The binder covers a largely helical face of a peptidoglycan binding-like domain-containing protein from Nostocales. Aromatic and aliphatic side chains fill the middle of this surface, with polar residues and loops around its rim. The binder is a 64-residue minibinder that lays two helices and their connecting loop across it. All structures and binding effects here are model predictions, which experiments might not bear out.

Target sequence: MSANVQTSQSLPTLQSGNTGEAVRYLQRILNCLSYGPVATDANFGPQTETAVKNFQSNYPPLAVDGVVGSQTWWQIVRVFADSSFCNNSAK

Starting design, the first lead: SEEESEEEKREMIRATREFLKNLDRHKEEAKENGDDGMSDEELDEMFEEMREALEKQLRIIINS

Predicted starting complex, target first:
């Protein structure tokens, strides 16, 4: 079984209960990609989990589990990098 | 407002740089955790692809 929620903050896996700057970065990207609004408070809570599940559901190879493992991180980064700065962020 | 939009851009630049700065450490932690059945070689490749994508995005944000 995968690492548990008690491990020190390890990228790429983030899930409910985790905290730290990687969580805040995830929250910023999710808001930028319009999966928010979620607070950018570095606390992986229910709003962040919901946003992650919504993201995962739009990219079917991903498990819709609210857990940001390596595969979900890579997909988030790829979508972010292809977003023309999150759908022309001036909008 | 335009000032709020520029502040969000600067924050995204800073956050992206910080993530890139820590990326090798994050890769090592993923390898130790046996991340989701990925081999060390698959993780190396994925993290290099993430680095390239984020470096590209950073240039796009800075020039936007």
């Amino acid at each position: 079984m995968s690492a548990n929620v008690q491990t020190s903050q390890s990228l790429p896996t983030l899930q409910s209960g985790n905290t730290g700057e990687a969580v805040r970065y995830l929250q910023r990207i999710l808001n930028c990609l319009s999966y928010g609004p979620v607070a950018t408070d570095a606390n992986f809570g229910p709003q962040t989990e919901t946003a992650v599940k919504n993201f995962q559901s739009n990219y079917p190879p991903l498990a819709v589990d609210g857990v940001v493992g390596s595969q979900t991180w890579w997909q988030i980064v790829r979508v972010f990098a292809d977003s023309s700065f999150c759908n022309n962020s001036a909008k | 407002s335009e000032e709020e939009s520029e502040e969000e851009k600067r924050e995204m630049i800073r956050a992206t740089r910080e993530f890139l700065k820590n990326l090798d450490r994050h890769k090592e932690e993923a390898k130790e955790n046996g991340d989701d059945g990925m081999s060390d070689e698959e993780l190396d490749e994925m993290f290099e692809e993430m680095r390239e994508a984020l470096e590209k995005q950073l240039r796009i944000i800075i020039n936007s």

Each round modifies the current lead and is compared with it. Changes always refer to binder positions.

## Round 1

M50F + I61Y gives a far poorer predicted binder and is dropped. In the starting design, Met50 lies against the target's Trp73, Trp74 and Val77, while Ile61 rests on the target's Phe85. The variant has no reliable pose, so its contacts cannot be read. A rigid ring may fit badly where flexible methionine sits, but either change could be responsible.

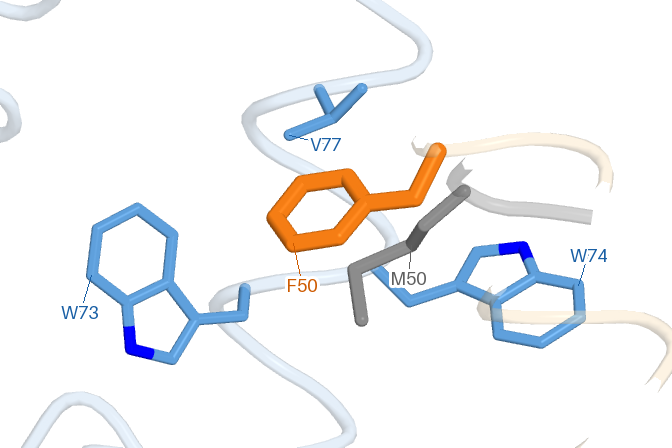
M50F beside the target's Trp73, Trp74 and Val77, with the old side chain gray, the new one orange and target residues blue. These views use one predicted model apiece and draw its polar contacts as dashes; the text goes by what most predictions agree on, which may be fewer bonds.

## Round 2

D35E + A53G ranks about level with the current lead, which stays. Glu35 preserves the hydrogen bonds that Asp35 makes to the target's Ser70, backbone included, and adds some packing. Ala53 only grazes the target, so glycine gives up little. A salt bridge also appears between binder Glu49 and target Arg78, without net benefit.

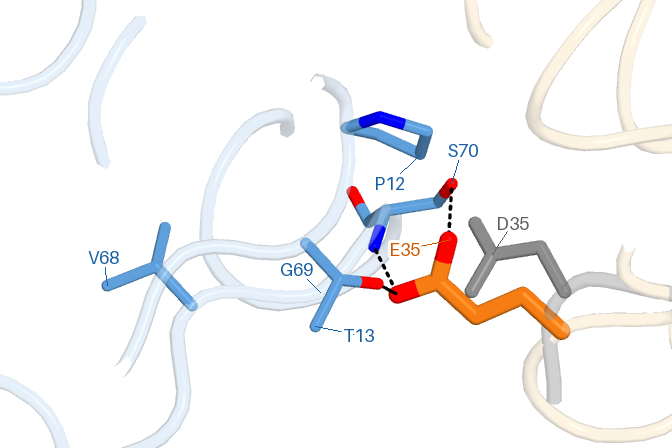
D35E near the target's Pro12, Thr13, Gly69 and Ser70.

## Round 3

E49D + L54I is disfavored by the calculation and set aside. Asp49 still touches the target's Trp74, but Ile54 keeps only Val77 of the target's Val77 and Phe80 pair. Isoleucine branches closer to the backbone than leucine, which may shorten its reach. Binder Phe19 and Ala30 also lose the target's Leu11 and Pro12, while binder Asn33 gains target Gln9.

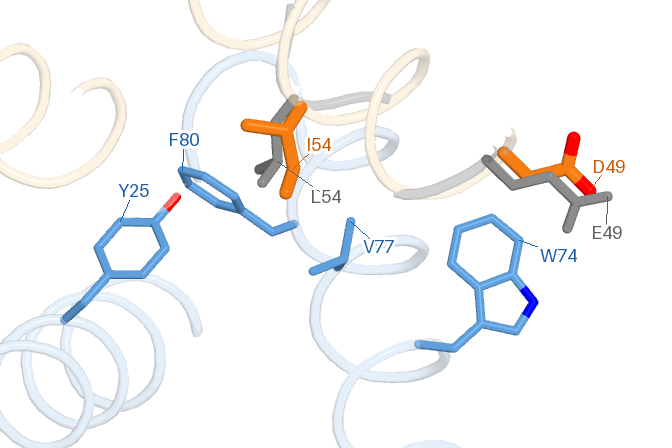
L54I and E49D with the target's Tyr25, Trp74, Val77 and Phe80.

## Round 4

E11Q + M38R leaves the ranking essentially unchanged and is not kept. Glu11 forms a salt bridge with the target's Arg28; neutral Gln11 substitutes a hydrogen bond and retains the packing. In the binder's loop, Arg38 settles against the target's Gln71, where Met38 only brushes neighboring Ser70. The salt bridge seems replaceable, as exposed ion pairs often are.

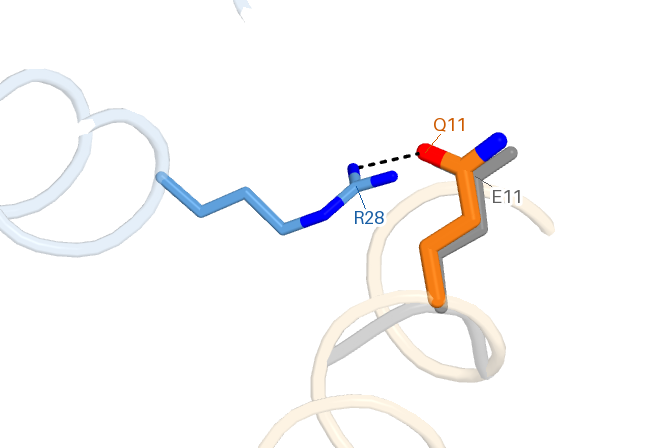
E11Q opposite the target's Arg28.

## Round 5

H26Y + N33H is a better predicted binder and becomes the current lead. The contacts do not explain why. His26 packs against the target's Leu11, whereas Tyr26 only skims target Leu11, Pro12 and Ala22, and position 33 stays marginal to target Ser10.

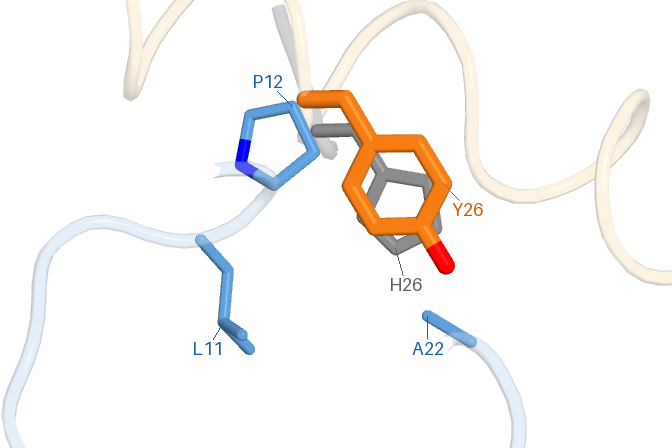
H26Y among the target's Leu11, Pro12 and Ala22.

## Round 6

K9H + Y26F + M50F ranks far lower and is discarded. His9 gains the target's Phe85, while Phe26 retains just a faint touch on target Ala22. Phe50 keeps methionine's partners and reaches target Leu11 too. However, binder Asp36 loses its hydrogen bonds to the target backbone at Ser70 and Gln71, and binder Met46 leaves target Trp74. Both variants with Phe50 fare badly, suggesting that the ring displaces neighboring contacts, though neither tests it alone.

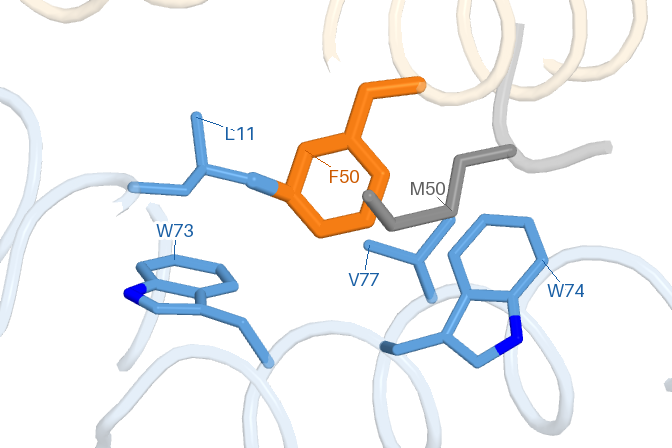
M50F against the target's Leu11, Trp73, Trp74 and Val77.

## Round 7

With E11G + A15F the design is a poorer predicted binder, and the lead stands. Gly11 forfeits the salt bridge and packing with the target's Arg28. Phe15 spreads over target Glu21, Arg24, Tyr25 and Arg28, where alanine meets only Tyr25, yet binder Met50 slips off target Trp73. The ring may prop the helices apart, or the missing side chain at 11 may be the cost.

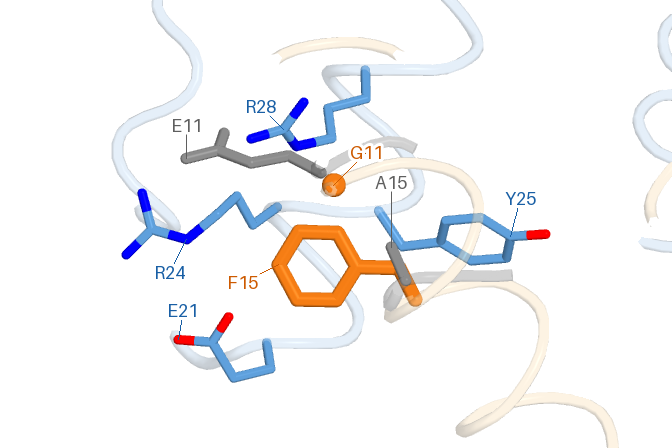
A15F and E11G facing the target's Glu21, Arg24, Tyr25 and Arg28.

## Round 8

The calculation is indifferent to E29V + Q57E, so neither is adopted. Val29 packs on the target's Leu11 as Glu29 does. Glu57 stays against target Phe80 and Ala81, adds Ser84, and trades a backbone hydrogen bond at Phe80 for one at Phe85. Binder Asp35 also bonds to target Thr13. These rim contacts appear able to rearrange at little cost.

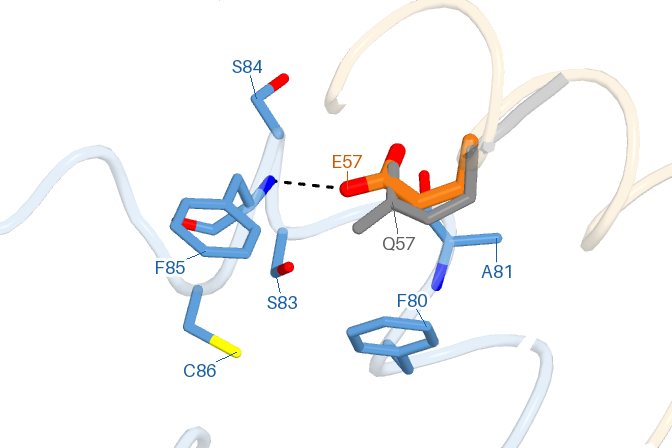
Q57E alongside the target's Phe80, Ala81, Ser84 and Phe85.

## Round 9

F19L + L54V is strongly disfavored and goes no further. In the current lead, Phe19 packs against the target's Tyr25 and Trp73, and Leu54 against its Val77 and Phe80. The variant cannot be placed with confidence. Both replacements are smaller, so they plausibly leave the hydrophobic center underfilled.

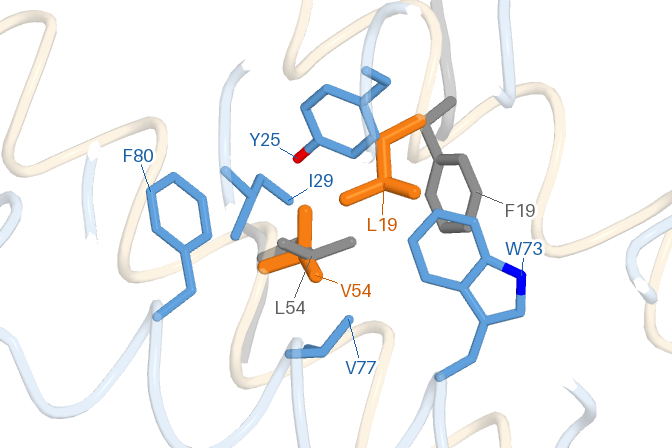
F19L and L54V, laid onto the earlier design's pose, with the target's Tyr25, Trp73, Val77 and Phe80.

## Round 10

A15G + D36E + E48A + I60V ranks higher, and all four changes are carried forward. Gly15 eases away from the target's Tyr25, and binder Met12 gains target Ile29, perhaps because the helix can settle closer. Glu36 keeps the packing and backbone hydrogen bond at target Gln71 but lacks the bond Asp36 makes at Ser70. Neither Ala48 nor Val60 touches the target consistently. No single change can be credited.

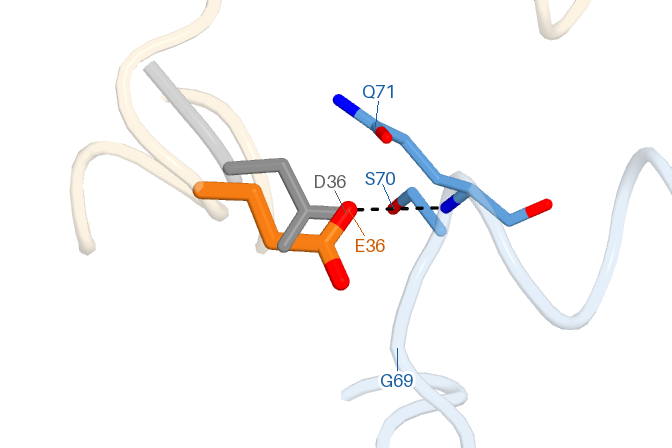
D36E at the target's Gly69, Ser70 and Gln71.

## Round 11

Y26M + I61N ranks lower, leaving the lead in place. Tyr26 by now packs on both Leu11 and Pro12 of the target, while Met26 holds only Pro12. Asn61 still meets target Phe85, but a polar amide is probably a less suitable partner for that ring. Binder Glu36 loses its packing on target Gln71, and new contacts from binder Lys9, Ile13 and Phe19 do not make up the difference.

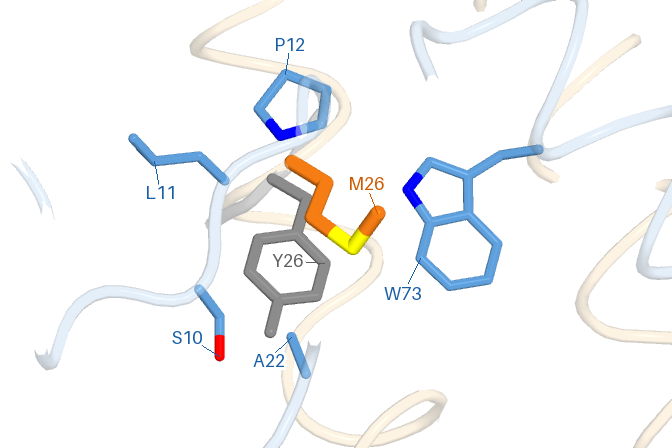
Y26M near the target's Ser10, Leu11, Pro12 and Trp73.

## Round 12

D35T + Q57I makes no appreciable difference to predicted binding and is not retained. Thr35 lets go of the target's Ser70, and Ile57 packs on target Phe80 and Ala81 without glutamine's hydrogen bond. Binder Lys56 gains a salt bridge to target Asp82, while binder Met50 and Leu54 lose target Val77 and Phe80 respectively. Gains may offset losses, but neither hydrogen bond looks essential.

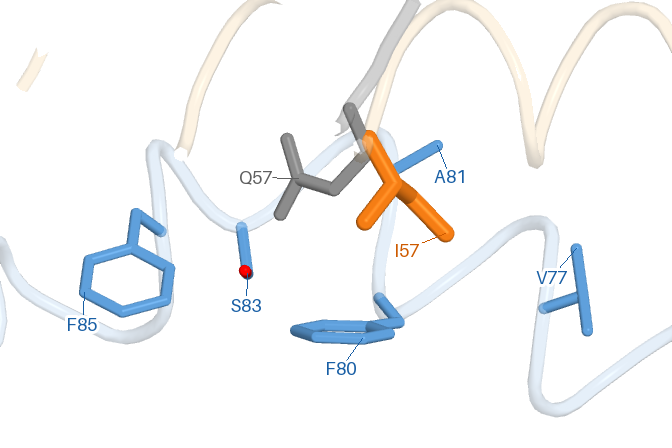
Q57I beside the target's Val77, Phe80, Ala81 and Phe85.

## Round 13

K9V + T16F yields a much poorer predicted binder and is rejected. No dependable pose emerges. Lys9 has no lasting target contact in the current lead, whereas Thr16 both packs on and hydrogen-bonds to the target's Tyr25. Phenylalanine cannot make that bond and needs much more room, making it the likelier culprit.

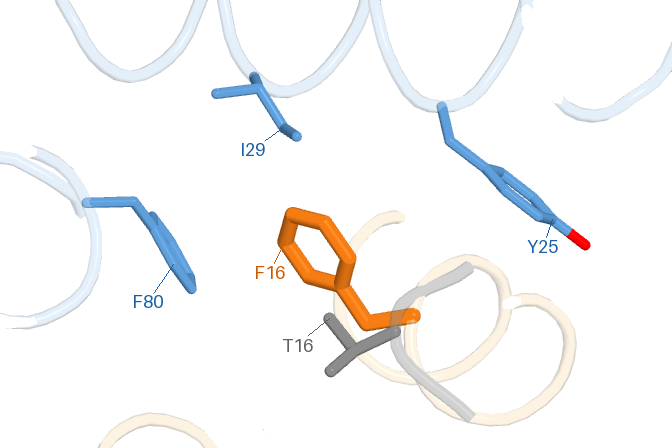
T16F with the target's Tyr25, Ile29 and Phe80.

## Round 14

The calculation heavily disfavors F19M + E29D + L43I + I61R, and the lead is unchanged. Met19 keeps the target's Tyr25 and Trp73 as partners but offers them no flat ring. The shorter Asp29 loses the packing on target Ser10 and the backbone hydrogen bond at Leu11. Arg61 exchanges packing on target Phe85 for a backbone hydrogen bond at Cys86, and position 43 stays off the interface. Despite new contacts from binder residues 53, 56 and 60, binder Leu54 leaves target Phe80. Several losses may add up.

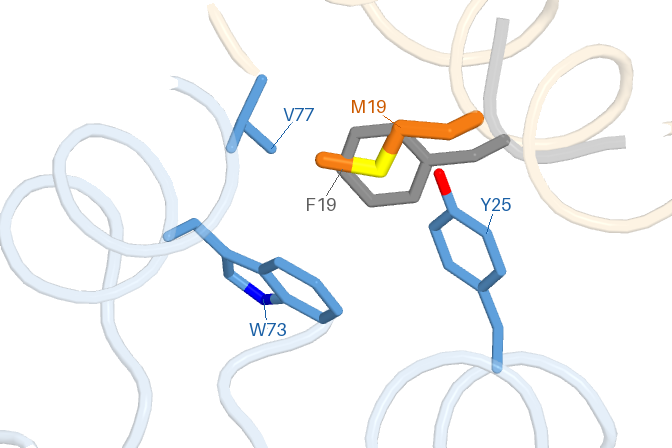
F19M next to the target's Tyr25, Trp73 and Val77.

## Round 15

E8F + E11R ranks about the same and is not taken up. Phe8 reaches the target's Cys32 and Phe85, where Glu8 has no stable contact. Arg11 still packs on target Arg28 but puts like charges together. The added packing may cancel the repulsion, or both may matter little.

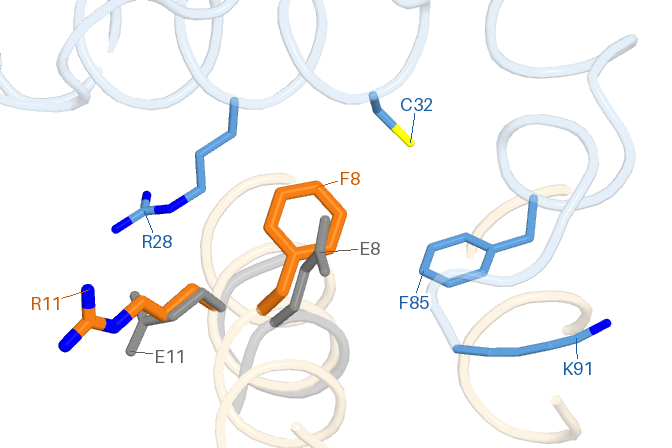
E8F and E11R around the target's Arg28, Cys32 and Phe85.

## Round 16

E29K + D35F + I61L falls far below the current lead in the ranking and is dropped. Lys29 abandons glutamate's hold on the target's Ser10 and Leu11, barely reaching Gln9 and Pro12. Phe35 cannot hydrogen-bond to target Ser70, and binder Glu36 loses its packing on target Gln71. Leu61 still meets target Phe85. Since threonine at 35 is tolerated without that bond, the ring's bulk or the lysine seems a likelier cause.

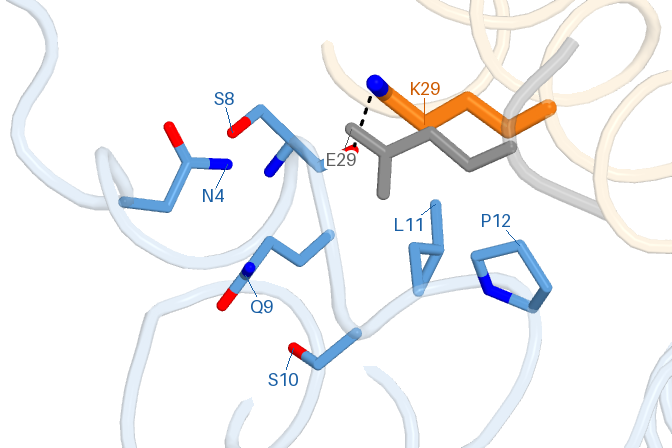
E29K along the target's Gln9, Ser10, Leu11 and Pro12.

## Round 17

M12G + F19L + Q57E is a far poorer predicted binder and is left behind. Its pose is too uncertain to interpret. In the current lead, Met12 fills a pocket formed by the target's Arg28, Ile29, Cys32, Phe80 and Phe85, which glycine would leave empty. Leu19 again removes the ring facing target Tyr25 and Trp73. Glu57 is tolerated in round 8, so suspicion falls on the other two changes.

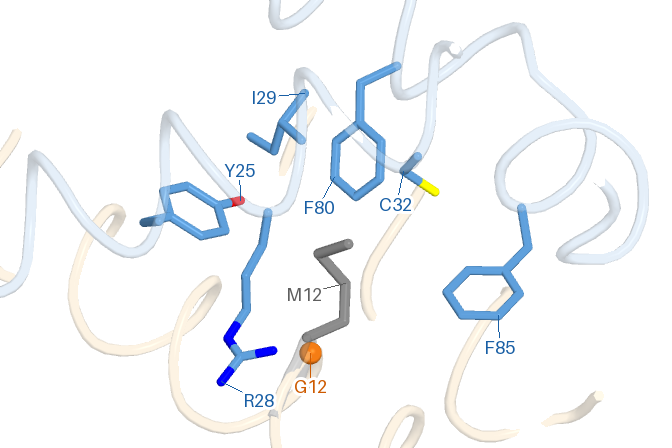
M12G, laid onto the earlier design's pose, amid the target's Arg28, Ile29, Cys32, Phe80 and Phe85.

## Round 18

H33R + D35K + F47Y is favored by the calculation and takes over as the current lead. Arg33 and Lys35 make no steady target contact, giving up hydrogen bonds to the target's Asn4 and Ser70 respectively. Tyr47 packs on and hydrogen-bonds to that serine, which Phe47 hardly touches. The new hydroxyl is a plausible source of the gain, though it is not tested separately.

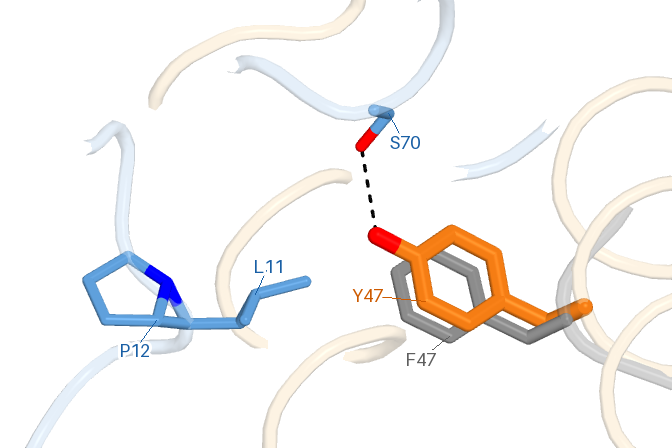
F47Y near the target's Leu11, Pro12 and Ser70.

## Round 19

R14K + F19M + L43Y ranks lower and is not kept. Lys14 fails to maintain the salt bridge from Arg14 to the target's Glu21, and Tyr43 makes no lasting contact. Met19 still meets target Tyr25 and Trp73, but binder Leu54 loses target Phe80, as in round 14, and binder Glu36 loses target Gly69. The repetition hints that the ring at 19 helps seat the second helix.

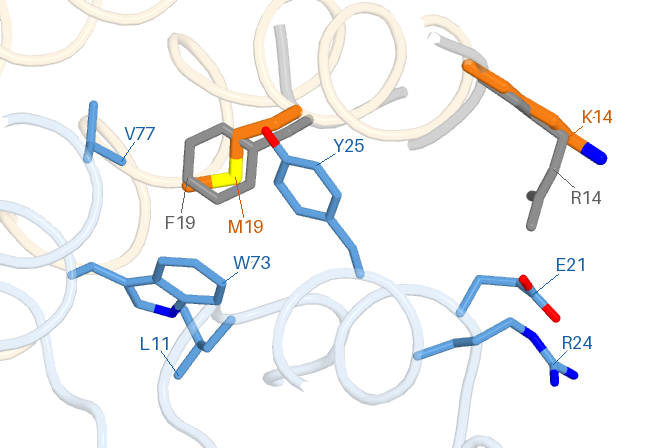
F19M and R14K with the target's Glu21, Tyr25, Trp73 and Val77.

## What the target asks of a binder

The best design comes from round 18 and ranks far higher than the start, with a confidently predicted interface. It carries A15G + H26Y + N33R + D35K + D36E + F47Y + E48A + I60V.

Final sequence: SEEESEEEKREMIRGTREFLKNLDRYKEEAKERGKEGMSDEELDEMYAEMREALEKQLRVIINS

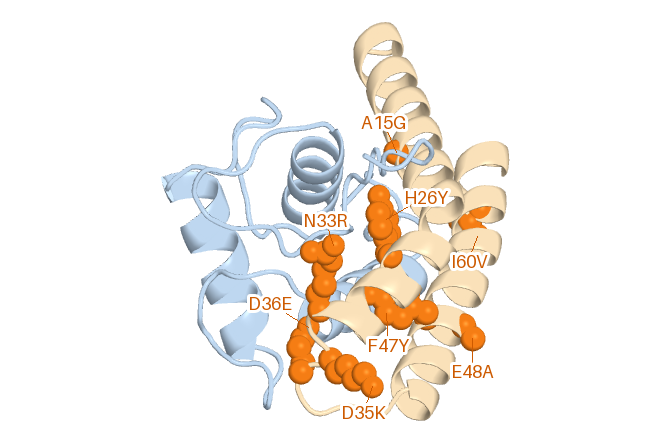
The final complex, with the target pale blue, the binder pale orange and side chains that differ from the start as orange spheres.

Because changes come in groups, the preferences at individual positions are inferences. The predictions favor keeping a closely fitted hydrophobic center on the binder: Met12 in the pocket beside target Ile29 and Phe80, aromatic Phe19 against Tyr25 and Trp73, flexible Met50 over Trp73, Trp74 and Val77, Leu54 on Val77 and Phe80, and Ile61 on Phe85. Facing target Tyr25, they favor small side chains, with glycine at binder position 15 and hydrogen-bonding threonine at 16.

At the rim, the favored binder places Tyr26 on the target's Leu11 and Pro12, Glu29 by its Ser10, and Arg14 opposite its Glu21. Binder Glu36 and Tyr47 supply hydrogen bonds to the target's Ser70 and Gln71 region. Binder positions 11, 35 and 57 accept several kinds of side chain.

The predictions weigh against shrinking binder residues 12, 19 or 54, placing phenylalanine at 15, 16, 35 or 50, and putting aspartate or lysine at 29. Extra contacts at the edge offer little predicted benefit when the central packing loosens.